# Designing a minibinder for antibiotic biosynthesis monooxygenase from Luteitalea pratensis

Target sequence: MSEASVEVRVEWSVLPPQVDAVGGVLHALLSATRGEPGCRTCTLATDMGTLVTLRLREVWDSEDALRQHLRSPRFEALASLLESAITQPRVEFVLPTGTRGFEYARGVRDAIEGTR

Starting binder: QELFLPEIDDKGKLRFLYKSSSGHPMIQFVNFASQMNKYDLKYDDAYEVFSEFIEYLKENGKINDEEYELYKEIIEVYLSYKFKKKKKKKKKKK

Nothing here comes from a lab measurement: every structure and outcome is a computed prediction.

## Trial 1: Binder position 82

Is there any predicted binding penalty from glutamine in place of Lys82? None; it is a bonus, and this becomes the running best.

Lys82, on the binder's third helix, has no stable contact with the target. Glutamine, shorter and neutral, only grazes the target's Asp20 and Gly24, too little to explain the gain.

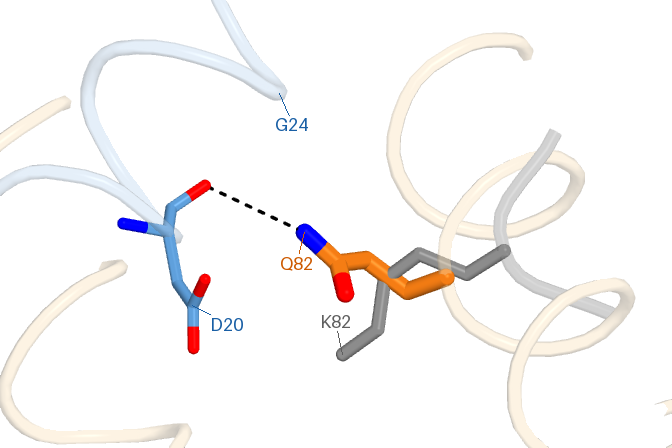
Glutamine in place of Lys82 near the target's Asp20 and Gly24, with the old side chain gray, the new one orange and target residues blue. Dashes in these pictures mark polar contacts in a single prediction; the text counts only contacts that most of the models share.

## Trial 2: Binder positions 27 and 67

What is the call on valine in place of Ile27 and glutamine in place of Glu67: keep, cut or indifferent? Keep; predicted binding improves, and both edits join the running best.

On the binder's first helix, Val27 retains isoleucine's contacts with the target's Ser80 and Leu81 and adds Ser84. On the third, Glu67 sits near the like-charged target Glu76, whereas neutral glutamine hydrogen-bonds to it. Binder Lys85 also gains a salt bridge to target Asp20. Relieving the repulsion plausibly helps, though neither edit is tested alone.

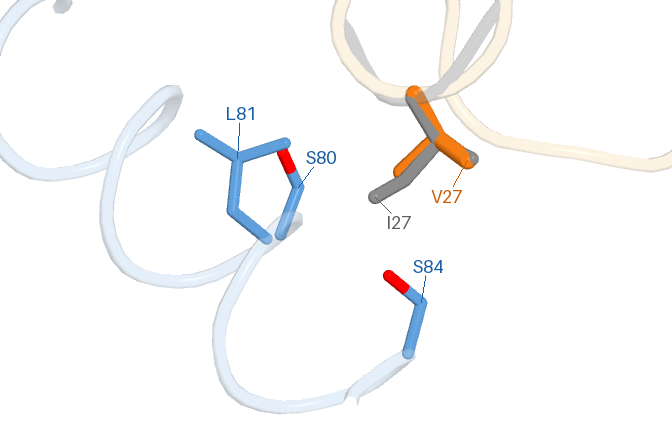
Valine in place of Ile27, with the target's Ser80, Leu81 and Ser84.

## Trial 3: Binder position 30

Up, down or flat: where does predicted binding go with alanine in place of Val30? Down, so valine stays.

From the first helix, Val30 rests against the target's Val22 and Val25. Alanine only brushes the target's Ala21, Val25 and Leu81. Its lone methyl group is probably too small to cover this hydrophobic patch.

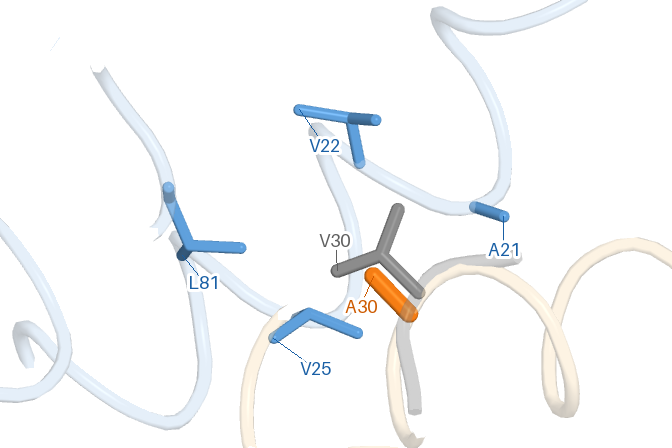
Alanine in place of Val30, with the target's Ala21, Val22, Val25 and Leu81.

## Trial 4: Binder positions 67 and 78

Do leucine in place of Gln67 and phenylalanine in place of Tyr78 strengthen, weaken or preserve binding? They weaken it greatly, by the computed estimate, and both are dropped.

Leu67 lies against the target's Pro73 and Glu76 but cannot make glutamine's hydrogen bond. Along the same helix, Phe78 keeps the target's Gly24 and Val25 and loses Ala21. The binder's His24, in a loop, also loses its hydrogen bonds to target Glu76 and Ser80. Stripping Glu76 of polar partners may be costly, but the two edits cannot be separated.

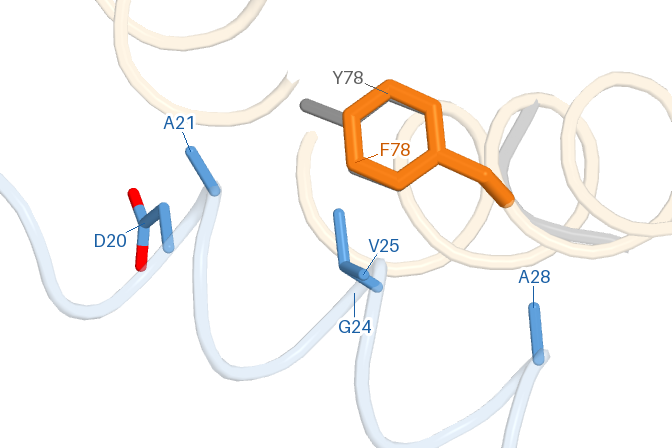
Phenylalanine in place of Tyr78, with the target's Asp20, Ala21, Gly24, Val25 and Ala28.

## Trial 5: Binder positions 26, 30 and 66

Is a penalty predicted for tyrosine in place of Met26, isoleucine in place of Val30 and leucine in place of Glu66? Yes, a large one, and the running best stands.

Met26, on the first helix, touches the target's Ala77 and Leu81. Tyrosine gives up Leu81, reaches target Val25 and Leu29, and hydrogen-bonds to the Val25 backbone. Ile30 adds Leu81 to valine's contacts, while third-helix Leu66 meets target Pro73 as glutamate does. These contacts do not reveal the source of the loss.

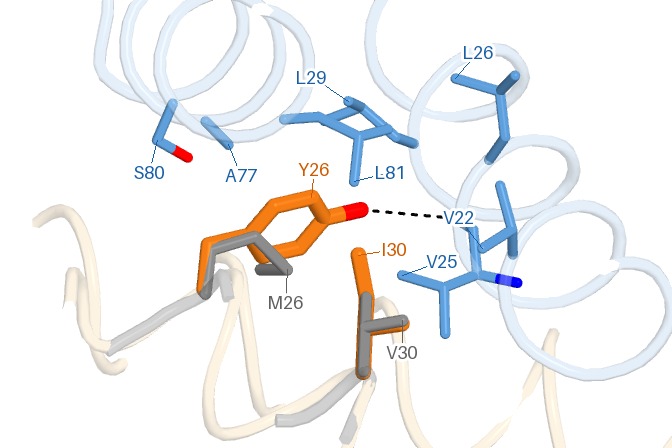
Tyrosine in place of Met26 and isoleucine in place of Val30, with the target's Val22, Val25, Leu26, Leu29, Ala77, Ser80 and Leu81.

## Trial 6: Binder positions 5, 26 and 34

Keep, cut or indifferent: isoleucine in place of Leu5, phenylalanine in place of Met26 and asparagine in place of Ser34? Keep; predicted binding improves greatly, and all three enter the running best.

Phe26 holds methionine's contacts with the target's Ala77 and Leu81 and extends to Val25 and Leu29, a nonpolar pocket well suited to an aromatic ring. Asn34, on the first helix, settles against target Ala21, which serine only skims. Position 5, on a strand, has no lasting target contact either way.

Binder Gln82 shifts its hydrogen bond from the backbone of target Asp20 to the side chain, and binder His24 loses its bond to target Ser80. Phe26 is a likely contributor, but this trial does not isolate it.

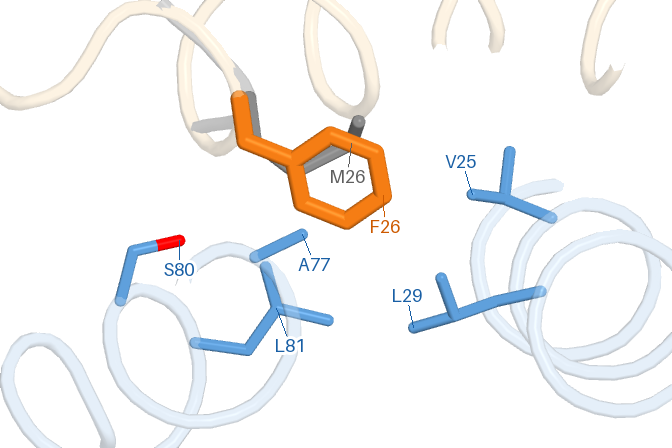
Phenylalanine in place of Met26, with the target's Val25, Leu29, Ala77, Ser80 and Leu81.

## Trial 7: Binder positions 26 and 66

With threonine in place of Phe26 and serine in place of Glu66, is predicted binding up, down or flat? Down, and neither edit is kept.

Thr26 touches the target's Ala77 and Leu81 but falls short of Val25 and Leu29, and Ser66 hardly reaches target Pro73. Binder His24 regains its bond to target Ser80, binder Val30 picks up target Ala21, and binder Gln82 returns to the target's Asp20 backbone. Reduced packing from either smaller side chain could outweigh those new contacts.

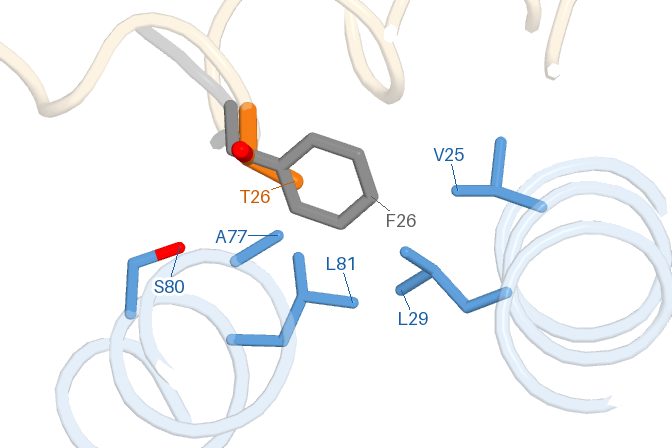
Threonine in place of Phe26, with the target's Val25, Leu29, Ala77, Ser80 and Leu81.

## Trial 8: Binder positions 70 and 74

What is the best estimate for histidine in place of Leu70 and alanine in place of Ile74? Predicted binding is far weaker, so both are discarded.

On the third helix, Leu70 covers the target's Leu29, Pro73 and Arg74, and Ile74 covers its Ala28 and Leu29. The variant cannot be placed reliably on the target. Making one side chain polar and shrinking its neighbor probably breaks up this hydrophobic contact, though either edit might be responsible.

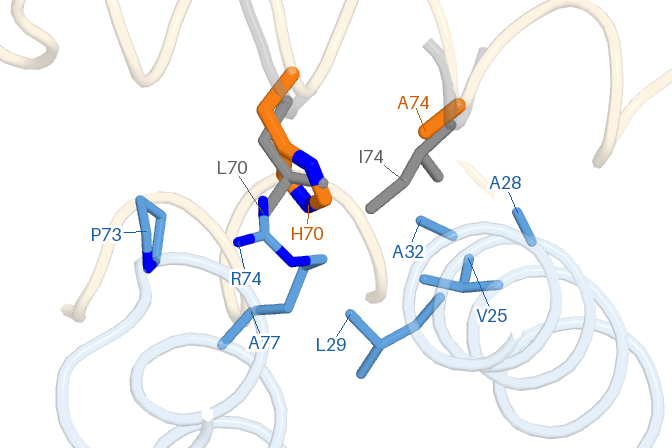
Histidine in place of Leu70 and alanine in place of Ile74, with the target's Val25, Ala28, Leu29, Ala32, Pro73, Arg74 and Ala77.

## Trial 9: Binder position 78

Does histidine in place of Tyr78 carry a predicted penalty? It does, and tyrosine remains.

Both rings lie over the target's Gly24 and Val25, and histidine adds hydrogen bonds to their backbone. However, binder Asn37 and Gln82 lose their bonds to target Asp20. Tyrosine may fit this surface in a way that better supports those neighbors.

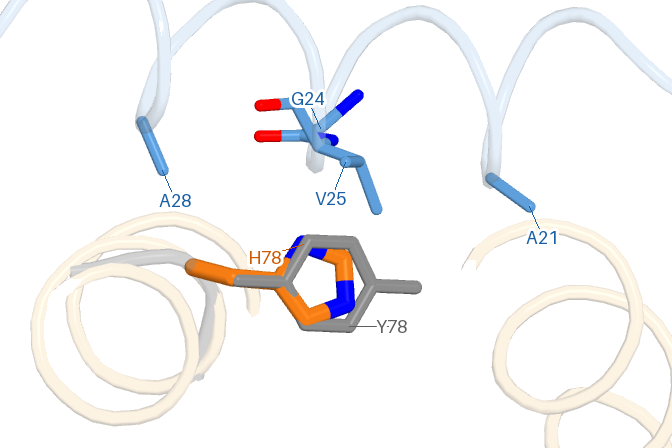
Histidine in place of Tyr78, with the target's Ala21, Gly24, Val25 and Ala28.

## Trial 10: Binder positions 26 and 66

How should we call leucine in place of Phe26 and phenylalanine in place of Glu66? Cut both; predicted binding worsens sharply.

Leu26 keeps the target's Val25, Ala77 and Leu81 but misses Leu29. Phe66, despite its bulk, still touches only target Pro73. Binder His24 recovers its bond to target Ser80, while binder Asn37 and Gln82 let go of target Asp20. A less complete fit in the pocket may contribute, but so may the edit at 66.

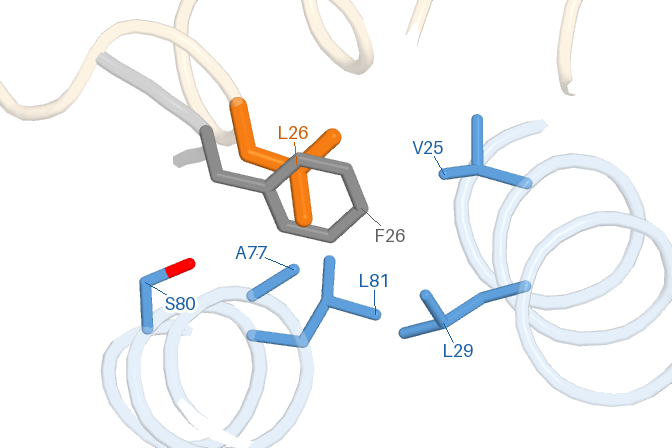
Leucine in place of Phe26, with the target's Val25, Leu29, Ala77, Ser80 and Leu81.

## Trial 11: Binder position 26

Up, down or flat for predicted binding with tyrosine in place of Phe26? Far down; the running best is unchanged.

Tyrosine keeps the ring's contacts with the target's Val25, Leu29, Ala77 and Leu81 and hydrogen-bonds to the Val25 backbone, while binder Gln82 loses its bond to target Asp20. The only chemical difference is a hydroxyl, which may crowd the pocket or cost more to bury than its bond repays. It could also account for some of the loss in trial 5.

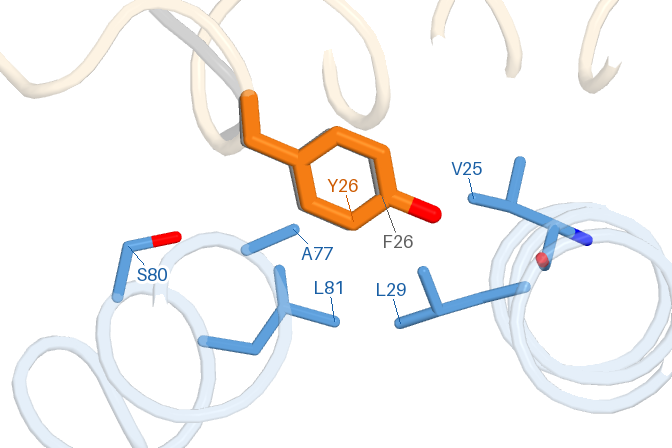
Tyrosine in place of Phe26, with the target's Val25, Leu29, Ala77, Ser80 and Leu81.

## Trial 12: Binder position 26

Would histidine in place of Phe26 strengthen, weaken or preserve binding? It is predicted to weaken it greatly and is not carried forward.

The smaller, polar ring touches the target's Ala77 and Leu81 but neither Val25 nor Leu29. Binder Glu73 gains contact with target Ala32, and binder Gln82 loses its bond to target Asp20. Ring shape alone seems insufficient without phenylalanine's reach and nonpolar character.

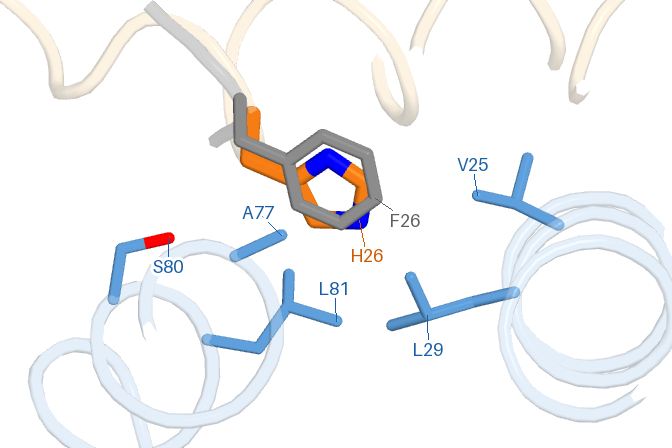
Histidine in place of Phe26, with the target's Val25, Leu29, Ala77, Ser80 and Leu81.

## Trial 13: Binder position 26

Is any binding penalty expected from arginine in place of Phe26? Yes, a heavy one, so phenylalanine stays.

No dependable binding arrangement emerges. The target residues around Phe26, namely Val25, Leu29, Ala77 and Leu81, offer nothing to balance a positive charge, which probably makes arginine costly to bury.

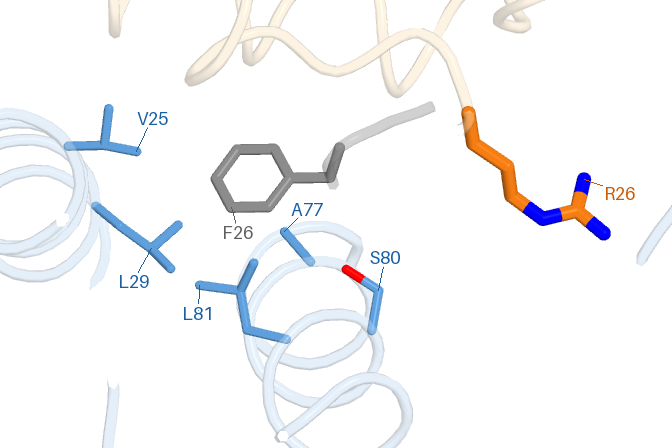
Arginine in place of Phe26, laid onto the earlier design's pose, with the target's Val25, Leu29, Ala77, Ser80 and Leu81.

## Trial 14: Binder position 29

Is lysine in place of Phe29 a keep, a cut or a matter of indifference? A cut; predicted binding is much worse.

Phe29, on the first helix, leans on the target's Val25. With lysine, the binder's position on the target becomes uncertain. A flexible, charged chain is likely a poor partner for valine, and losing the ring might also unsettle the binder's own fold.

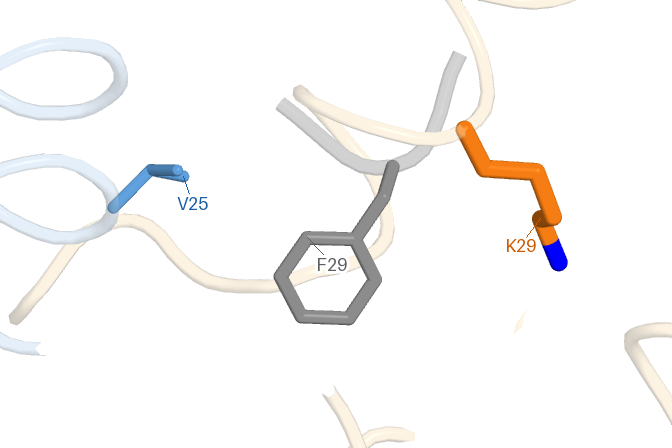
Lysine in place of Phe29, with the target's Val25.

## Trial 15: Binder positions 24, 33 and 66

Which way does predicted binding move with arginine in place of His24, lysine in place of Ala33 and tyrosine in place of Glu66? Steeply down, and all three are set aside.

In the running best, His24 hydrogen-bonds to the target's Glu76 and touches its Ser80. First-helix Ala33 grazes target Ala21 and Val25, and Glu66 meets target Pro73. The variant yields no trustworthy complex. Lysine may fit poorly beside those nonpolar residues, but no single edit can be blamed.

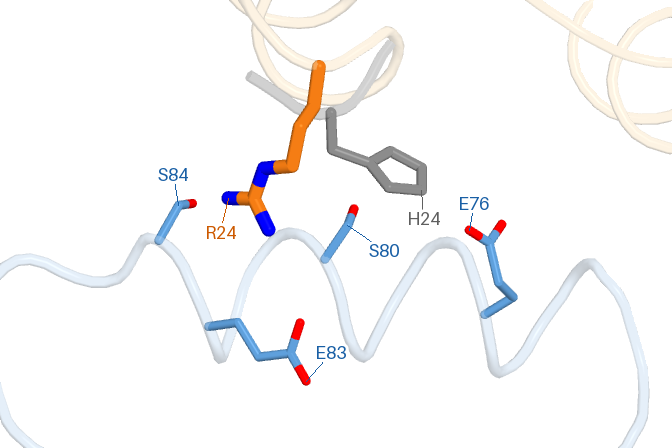
Arginine in place of His24, laid onto the earlier design's pose, with the target's Glu76, Ser80, Glu83 and Ser84.

## Trial 16: Binder positions 74 and 78

By the best estimate, what do tryptophan in place of Ile74 and lysine in place of Tyr78 do? They greatly weaken predicted binding, and neither is adopted.

Trp74 adds the target's Ala32 and Ala77 to isoleucine's contacts with Ala28 and Leu29, and Lys78 still lies along target Gly24 and Val25. Yet binder Leu70 leaves target Arg74, and binder Asn37 and Gln82 lose their bonds to target Asp20. Tryptophan's bulk may shift the helix, or lysine may be a poor substitute for tyrosine's ring.

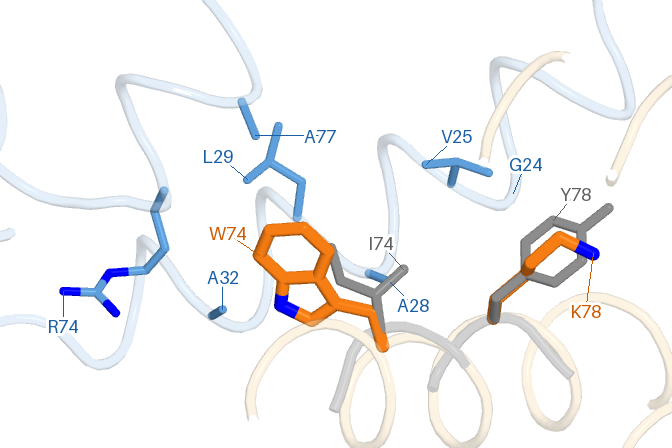
Tryptophan in place of Ile74 and lysine in place of Tyr78, with the target's Gly24, Val25, Ala28, Leu29, Ala32, Arg74 and Ala77.

## Trial 17: Binder positions 24 and 26

Is there a predicted cost to proline in place of His24 and isoleucine in place of Phe26? There is, and the running best holds.

Pro24 keeps contact with the target's Ser80 but cannot hydrogen-bond to its Glu76. Ile26 retains target Val25, Ala77 and Leu81 and misses Leu29. Binder Val27 leaves target Ser80, binder Glu73 meets target Ala32, and binder Gln82 moves its bond to the target's Asp20 backbone. Either the lost Glu76 bond or the underfilled pocket could explain the drop.

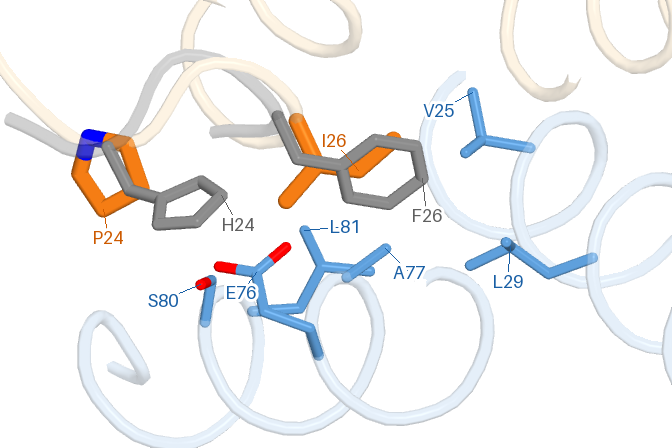
Isoleucine in place of Phe26 and proline in place of His24, with the target's Val25, Leu29, Glu76, Ala77, Ser80 and Leu81.

## The best design and what the target wants

The best design overall comes from trial 6 and carries Ile5, Phe26, Val27, Asn34, Gln67 and Gln82. Its interface is modelled with confidence, and it is predicted to bind far better than the starting binder.

Final binder: QELFIPEIDDKGKLRFLYKSSSGHPFVQFVNFANQMNKYDLKYDDAYEVFSEFIEYLKENGKINDEQYELYKEIIEVYLSYQFKKKKKKKKKKK

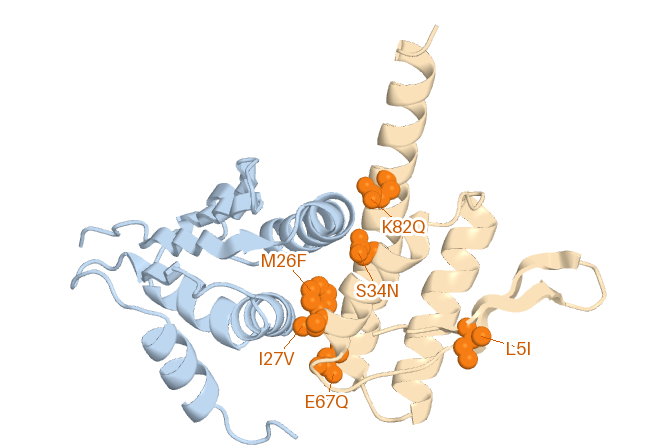
The whole final complex, with the target pale blue, the binder pale orange and side chains that differ from the start as orange spheres.

The predictions favor a hydrophobic center laid across the target's helices. The clearest preference is phenylalanine at binder position 26, spanning target Val25, Leu29, Ala77 and Leu81. Tyrosine, histidine and arginine each fail to match it when tried alone. Around it, the binder's Phe29 and Val30 cover target Val25, its Leu70 and Ile74 cover target Leu29, and its Tyr78 lies over target Gly24 and Val25. The support for positions 70 and 74 comes only from paired edits.

At the edges, the predictions favor polar partners for the target's acidic residues. Binder His24 and Gln67 hydrogen-bond to target Glu76, while binder Asn37, Gln82 and Lys85 engage target Asp20.

They argue against charged or polar groups at binder positions 26 and 29, alanine at 30, histidine at 78 and, more tentatively, a negative charge facing target Glu76. An added hydrogen bond is no guarantee of a predicted gain when it disturbs the surrounding fit.